Designing a minibinder for a GntR family transcriptional regulator

The target is a GntR family transcriptional regulator from Microbacteriaceae.

Target sequence: MLIRLDYASSIGLAEQIAGAVRQSIRDGVLSAGEGLPAARALASVLGVNVHTVFRAYSLLRVAGVVEVRQGRGARVLPPPEELPKDVVDAIEALVRGAASRGVVRQQLIRYLEEMS

Starting binder sequence: MRLTPDEVPAGGELAFDPERAEPFARVVLYREENARPPYPSYTVAAFADEDDDFPAFLASRRTPAEAVAEFERWLAEQ

The two are predicted to dock like this:
């Protein structure tokens, strides 16, 4: 993960670090379940105070992008409220099959609400 | 806190006296080295253990008085 800080920017350093982490997740450089560097290690690499990195990781935690464990650092969370791909694929196949048989969407919704 | 927080240089920190840090092992007031409005300039961080990699309490405010007050208010609610 490569982070480039712009000290002339109107955006604060912690916010820049958080933005770079988000970009790395979007680019697939960081995946769900992967650990971020320890805050002290990242601070050393970037040449910033460790408290700046603490603030950046706190911004990501509050946004639900990472979790922070006592003594273990930060880890990328899976995207919130998205279904696994295989579940999405199964739902799409079900909807397609139901449509070809004349089953209306409201009927499917009702059955899902009544399952369990 | 006995020292004035406005004496903290950019990028510097001021440790709380041990009595005021309780029950934490360490509490520091940090002044951001490149802070600019509207972003907070001061952070209070409290650590349960000296060697923790992440603080148990963290709050950032535009003034040192506000950051310290936030920690003290939170602590009083415990």
């Amino acid at each position: 993960m490569l982070i480039r800080l712009d000290y002339a920017s109107s955006i604060g350093l912690a916010e820049q670090i958080a933005g770079a982490v988000r970009q790395s997740i979007r680019d697939g450089v960081l995946s769900a379940g992967e650990g971020l560097p320890a805050a002290r290690a990242l601070a050393s690499v970037l040449g910033v105070n460790v408290h700046t990195v603490f603030r950046a990781y706190s911004l990501l935690r509050v946004a639900g992008v990472v979790e922070v464990r006592q003594g273990r650092g930060a880890r990328v969370l899976p995207p919130p409220e998205e279904l696994p791909k295989d579940v999405v694929d199964a739902i799409e196949a079900l909807v397609r099959g139901a449509a070809s048989r004349g089953v209306v969407r409201q009927q499917l919704i009702r059955y899902l609400e009544e399952m369990s | 806190m006995r020292l004035t927080p406005d004496e903290v240089p950019a990028g510097g920190e001021l440790a709380f006296d041990p009595e005021r840090a309780e029950p934490f092992a360490r509490v520091v007031l940090y002044r951001e080295e490149n802070a600019r409005p509207p972003y907070p300039s001061y952070t209070v961080a409290a650590f349960a253990d000296e060697d923790d990699d992440f603080p148990a309490f963290l709050a950032s405010r535009r003034t040192p008085a506000e950051a310290v007050a936030e920690f003290e208010r939170w602590l009083a609610e415990q």

Every structure and outcome here is a model's prediction rather than an experimental result.

1. Problem: After A48Y, is the binder predicted to hold the target more or less avidly? Solution: More avidly, it seems. The binder's loop alanine has no steady partner, whereas tyrosine reaches target Q70, plausibly adding buried surface. Binder V28 also gains packing on target H51, and binder D52 on target G71. That apparently outweighs losing binder R36's hydrogen bond to the target Y7 backbone and binder D53's salt bridge with target R40. This variant becomes the working design.

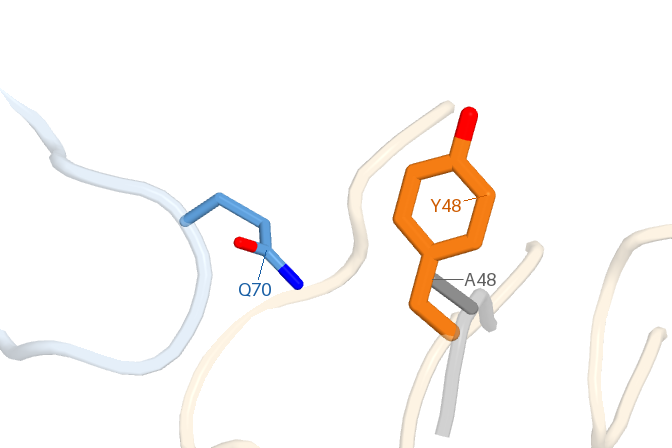
A48Y beside target Q70, with the old side chain gray, the new one orange and target residues blue. The close-ups each come from a single predicted structure, whose polar contacts are dashed; the text follows the consensus of the predictions, so the two can differ.

2. Problem: Is E32L+R36Q expected to be a better binder than the working design? Solution: No, a far poorer one, and the model cannot place it reliably. Both edits lie in a binder loop, where E32 hydrogen-bonds to target T52 and forms a salt bridge with target R55, while R36 only brushes target Y7, S9 and S10. Leucine can make neither polar interaction, which makes it a suspect, but the edits arrive together. Neither is kept.

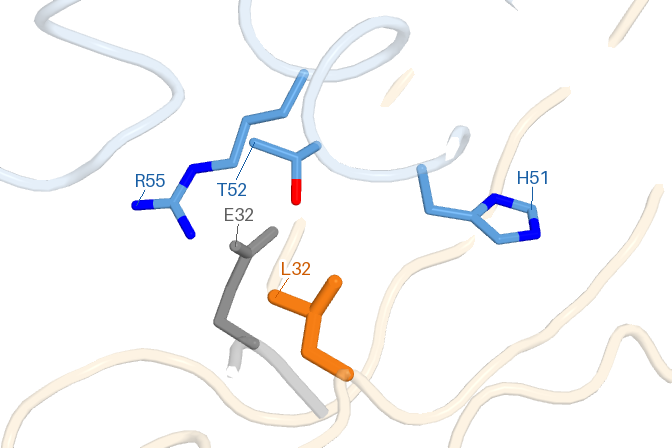
E32L with target H51, T52 and R55.

3. Problem: How should we categorise Y30K: predicted to enhance affinity, reduce it or leave it alone? Solution: It is predicted to reduce affinity sharply, with no dependable docking. Y30, on the binder's second strand, rests against target N49 and H51 and hydrogen-bonds to target T52. A flexible, charged lysine is probably a poor substitute for that broad ring, so tyrosine stays.

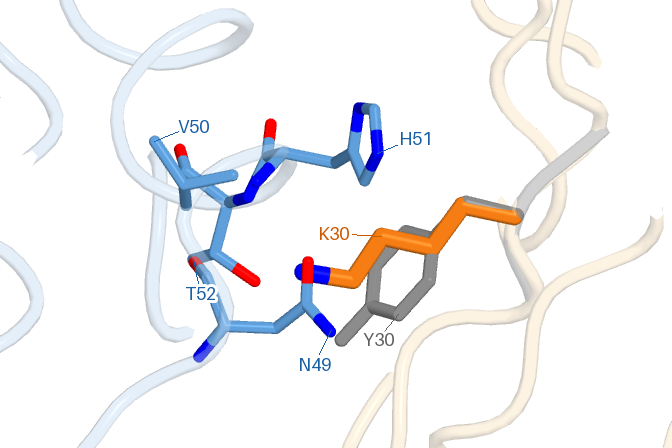
Y30K laid onto the earlier design's pose, with target N49, V50, H51 and T52.

4. Problem: Is predicted binding enhanced by A45K? Solution: No, it is greatly diminished, and the bound arrangement becomes uncertain. A45, on the binder's third strand, just grazes target H51. Lysine may be too long for this space, or its charge costly to bury. The edit is dropped.

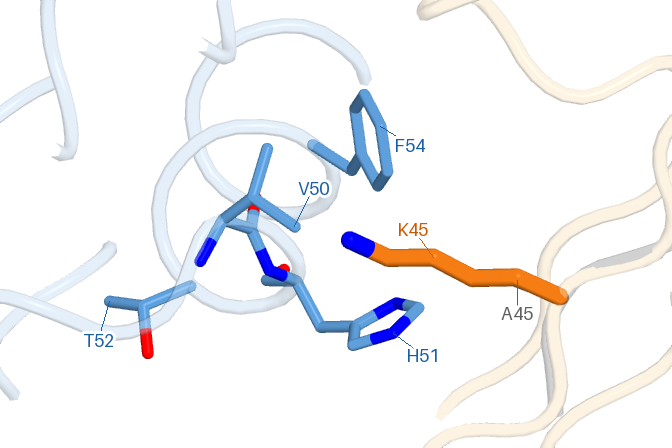
A45K laid onto the earlier design's pose, with target V50, H51, T52 and F54.

5. Problem: If F16L+D53E were built, would we expect it to beat the working design? Solution: Most likely, yes. Binder loop position 16 has no lasting target contact with either side chain. In another loop, D53 packs against target R72, while the longer, equally negative glutamate only skims target A38, A39, R40 and F54. Binder L58 gains packing on target R55, but binder D52 leaves target G71, and binder R26 approaches the like-charged target R40. These mixed changes do not explain the gain. Both edits enter the working design.

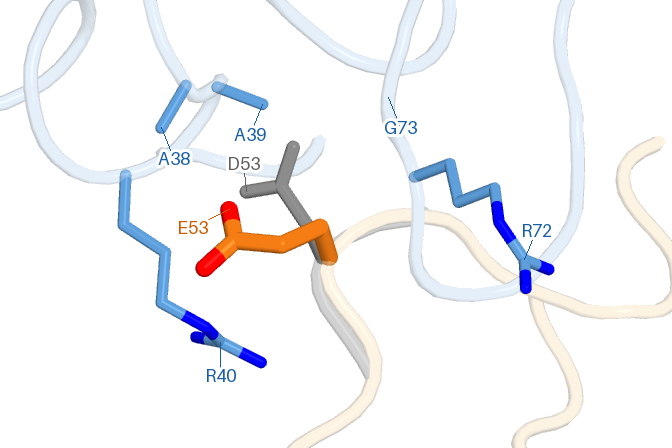
D53E with target A38, A39, R40, R72 and G73.

6. Problem: With E33P, does the modelled binder hold on more or less avidly? Solution: Less avidly, it seems. The binder's loop glutamate lightly touches target Y7 and L13, and proline retains only the touch on L13. Binder L58 loses target R55, although binder S60 gains a hydrogen bond to that arginine and binder E53 one to the target G73 backbone. Proline restricts the backbone and may strain the loop carrying E32. Glutamate stays.

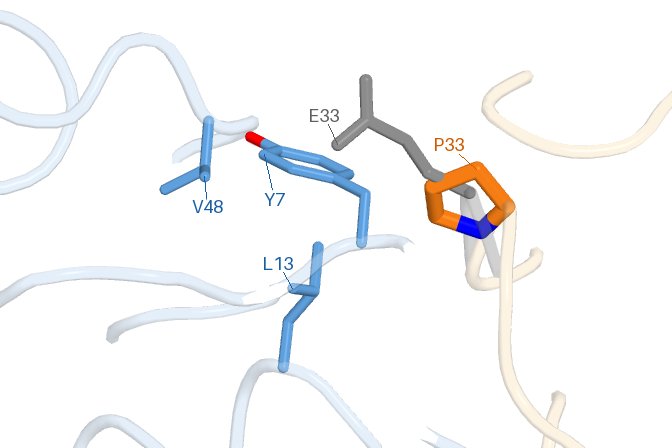
E33P with target Y7, L13 and V48.

7. Problem: Does T43Q+P55G make a better predicted binder than the working design? Solution: No, a much poorer one, without a trustworthy placement. T43, on the binder's third strand, has only a glancing contact with target R55, while the binder's loop residue P55 packs against target F54. Glycine removes that ring and loosens the backbone, and glutamine adds length at 43. Either could be responsible, and both are discarded.

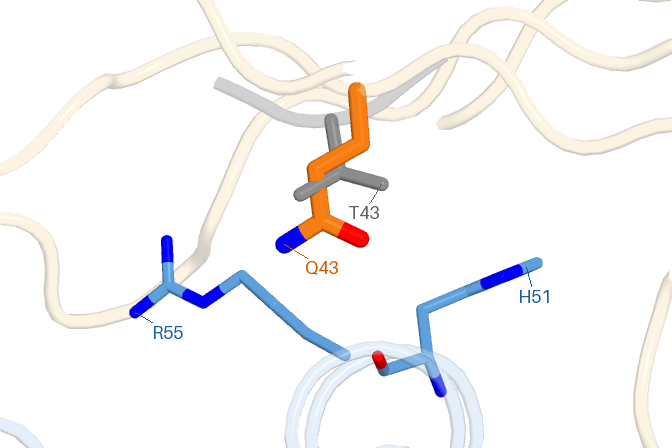
T43Q with target H51 and R55.

8. Problem: In the predictions, is F54L+A56L affinity-enhancing, affinity-reducing or neutral? Solution: Strongly affinity-reducing, with no convincing complex. The binder's F54 sits in a loop and nestles against the target's F54, Y57 and V68. Binder A56, on the fourth strand, scarcely meets target Q70. Leucine may underfill the aromatic patch at 54 or crowd position 56, and this pair cannot tell us which. The working design stands.

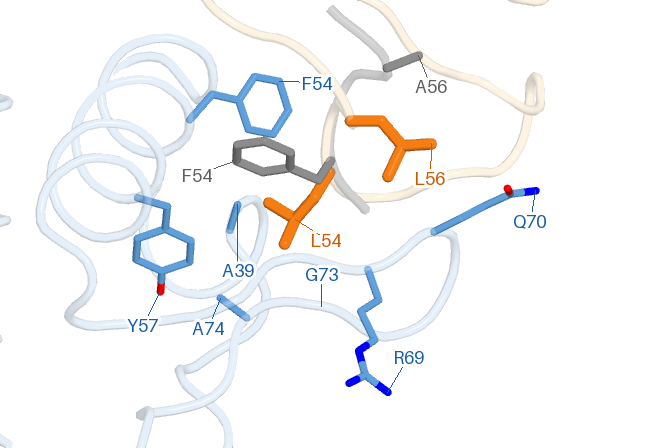
F54L+A56L with target A39, F54, Y57, R69, Q70, G73 and A74.

9. Problem: Does A45T enhance computed binding? Solution: Yes, it does. Where the binder's strand alanine merely grazes target H51, threonine packs against it and forms a hydrogen bond. Binder L58 also gains contact with target S58. Compare lysine at this position: the space seems to suit a short, uncharged polar side chain. A45T joins the working design.

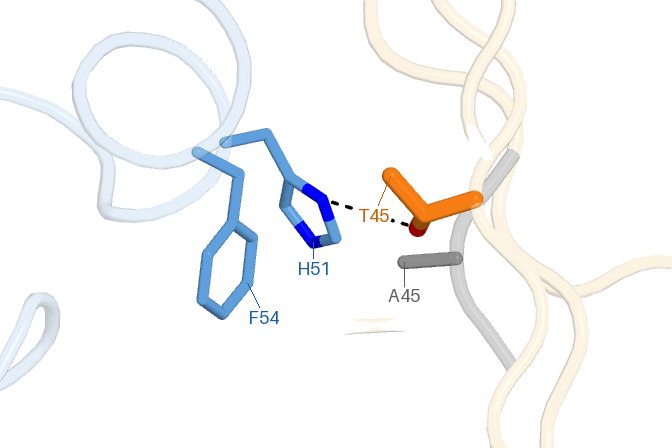
A45T with target H51 and F54.

10. Problem: Would Y30I+L58I be expected to outdo the working design? Solution: Probably not; it falls short. At binder position 30, isoleucine keeps target H51 but loses N49, and binder E13 stops packing on that histidine. At 58, on the fourth strand, it meets the same target residues as leucine: F54, R55 and S58. New contacts from binder Y39 to target S10, and from binder D52 and E53 to target Q70, apparently do not compensate. The contacts point toward position 30 without isolating it. Neither edit is retained.

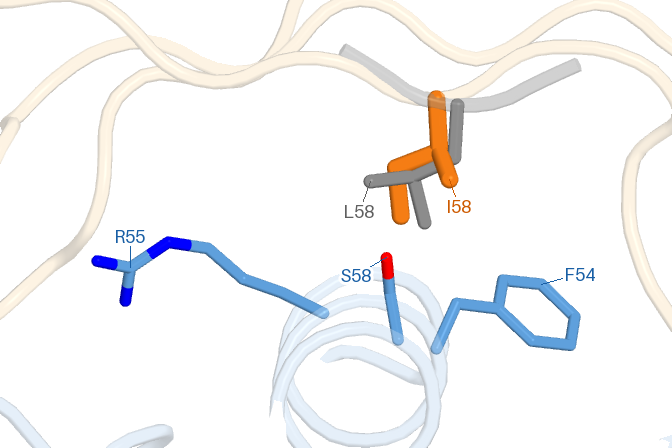
L58I with target F54, R55 and S58.

11. Problem: After Y30H, is predicted binding more or less avid? Solution: Far less avid, it seems. Histidine still lies against target N49 and H51, although binder P38 loses target V104 and binder L58 loses target R55. The local contacts do not explain so large a fall; perhaps the smaller, more polar ring supports the interface less well. Tyrosine remains.

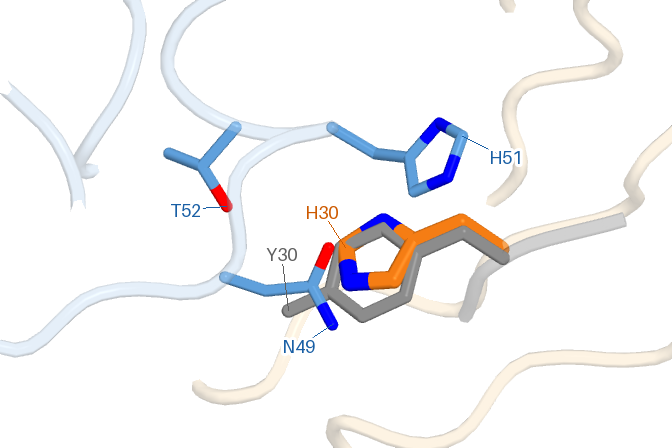
Y30H with target N49, H51 and T52.

12. Problem: Should we expect Y39H+P55V to be the better binder? Solution: No, it is predicted to be much poorer, and its position on the target is unresolved. In the binder's loops, Y39 lies against target I11, E15 and V104, and P55 against target F54. Histidine offers less nonpolar surface, and valine lacks proline's backbone constraint. Both variants that replace P55 fare badly, but each carries a second edit. This pair is set aside.

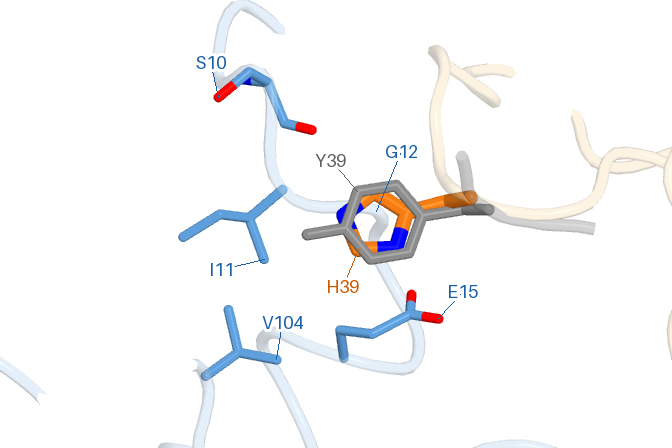
Y39H with target S10, I11, G12, E15 and V104.

13. Problem: Which way does E53M+L58F move predicted affinity: up, down or neither? Solution: Steeply down, with no credible binding geometry. The binder's loop residue E53 lightly touches target A39, R40, F54 and G73, and its strand residue L58 fits against target F54, R55 and S58. Methionine removes a negative charge near an arginine, while phenylalanine may overfill leucine's place. Either might hurt, and neither goes forward.

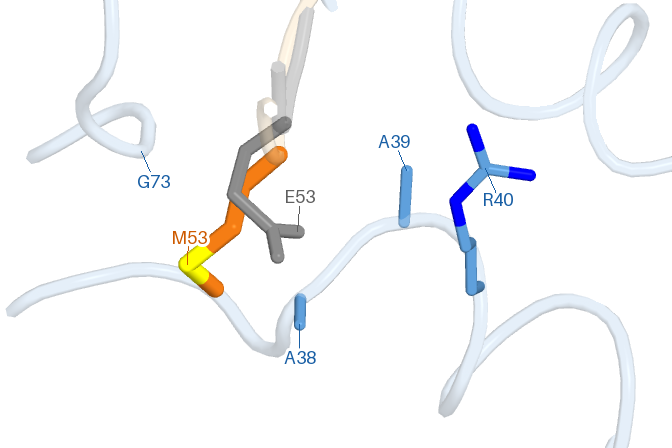
E53M with target A38, A39, R40 and G73.

14. Problem: Is modelled binding enhanced by Y30N? Solution: No, it is severely diminished. Asparagine on the binder's second strand keeps target H51 but loses N49. Binder E13 shifts its hydrogen bond from target N49 to H51 and stops packing there, while binder T45 loses its hydrogen bond to H51. Taken together, the variants at 30 suggest that tyrosine's large ring organises this patch. It stays.

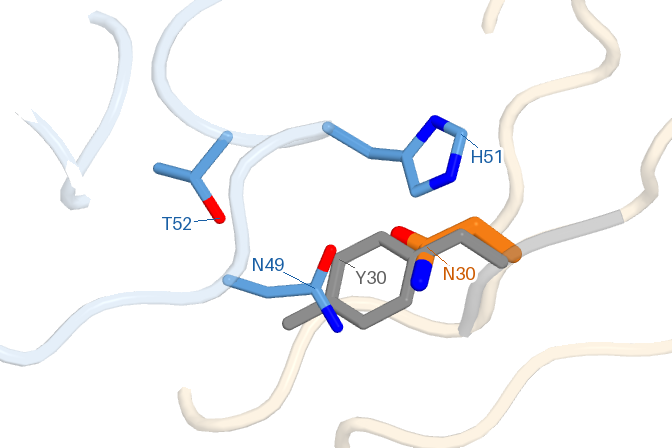
Y30N with target N49, H51 and T52.

15. Problem: Were E32M built, would it be predicted to beat the working design? Solution: Probably not; it falls far short. Methionine in this binder loop still packs against target T52 but loses glutamate's hydrogen bond, and a new one from binder S60 to target R55 does not rescue it. This single edit, consistent with the earlier leucine variant, suggests that the site needs a polar acceptor. E32 is kept.

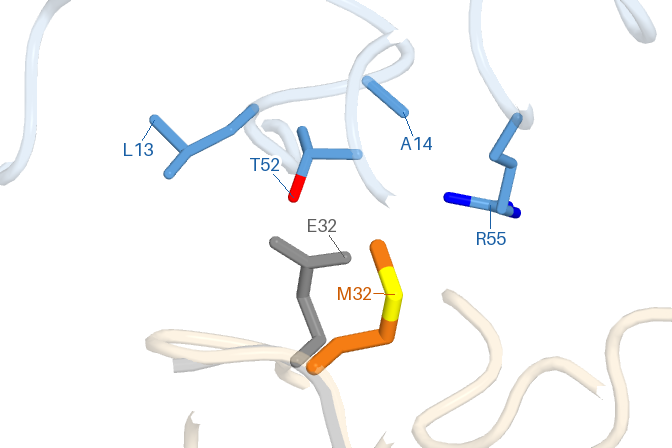
E32M with target L13, A14, T52 and R55.

16. Problem: After M1P+P38K, is the binder expected to grip more or less avidly? Solution: More avidly, it seems. Position 1, at the binder's tip, makes no steady target contact either way. In the loop at 38, lysine preserves proline's packing on target V104 and adds a hydrogen bond to the target G102 backbone, although binder E32 stops packing on target T52. The new bond is a plausible cause, but the edits are not tested separately. Both are carried forward.

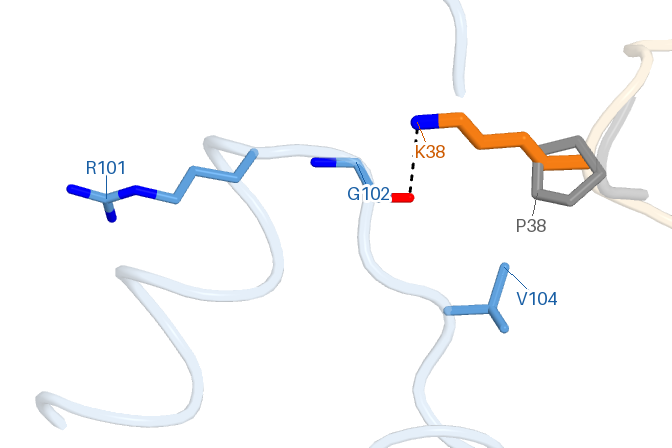
P38K with target R101, G102 and V104.

The best design overall carries M1P+F16L+P38K+A45T+A48Y+D53E. It is predicted to bind far better than the starting design, with a confidently modelled interface.

Final binder sequence: PRLTPDEVPAGGELALDPERAEPFARVVLYREENARPKYPSYTVTAFYDEDDEFPAFLASRRTPAEAVAEFERWLAEQ

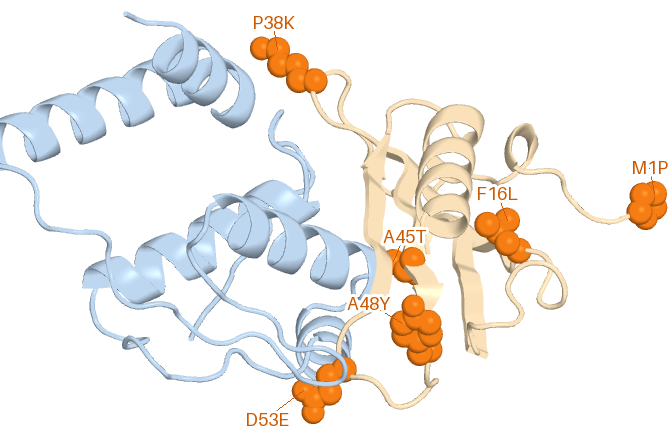
The whole final complex, with the target pale blue, the binder pale orange and side chains that differ from the start as orange spheres.

What does this target want? The predictions favor close packing and well-placed hydrogen bonds along its helix bearing H51, T52, F54, R55 and S58. The clearest preferences on the binder are tyrosine at 30, against target N49 and H51; glutamate at 32, bonding to target T52; and a small hydroxyl-bearing threonine at 45, beside target H51. Binder F54, P55 and L58 supply nonpolar cover for target F54, though they are tested only in paired edits.

At the edges, the predictions favor binder tyrosine at 48 against target Q70. With less direct evidence, they also favor tyrosine at 39 near target I11 and V104, lysine at 38 reaching the target G102 backbone, and glutamate at 53 beside target R72 and G73. They argue against replacing binder Y30, making 32 nonpolar, putting proline at 33 or forcing a long, charged side chain into 45.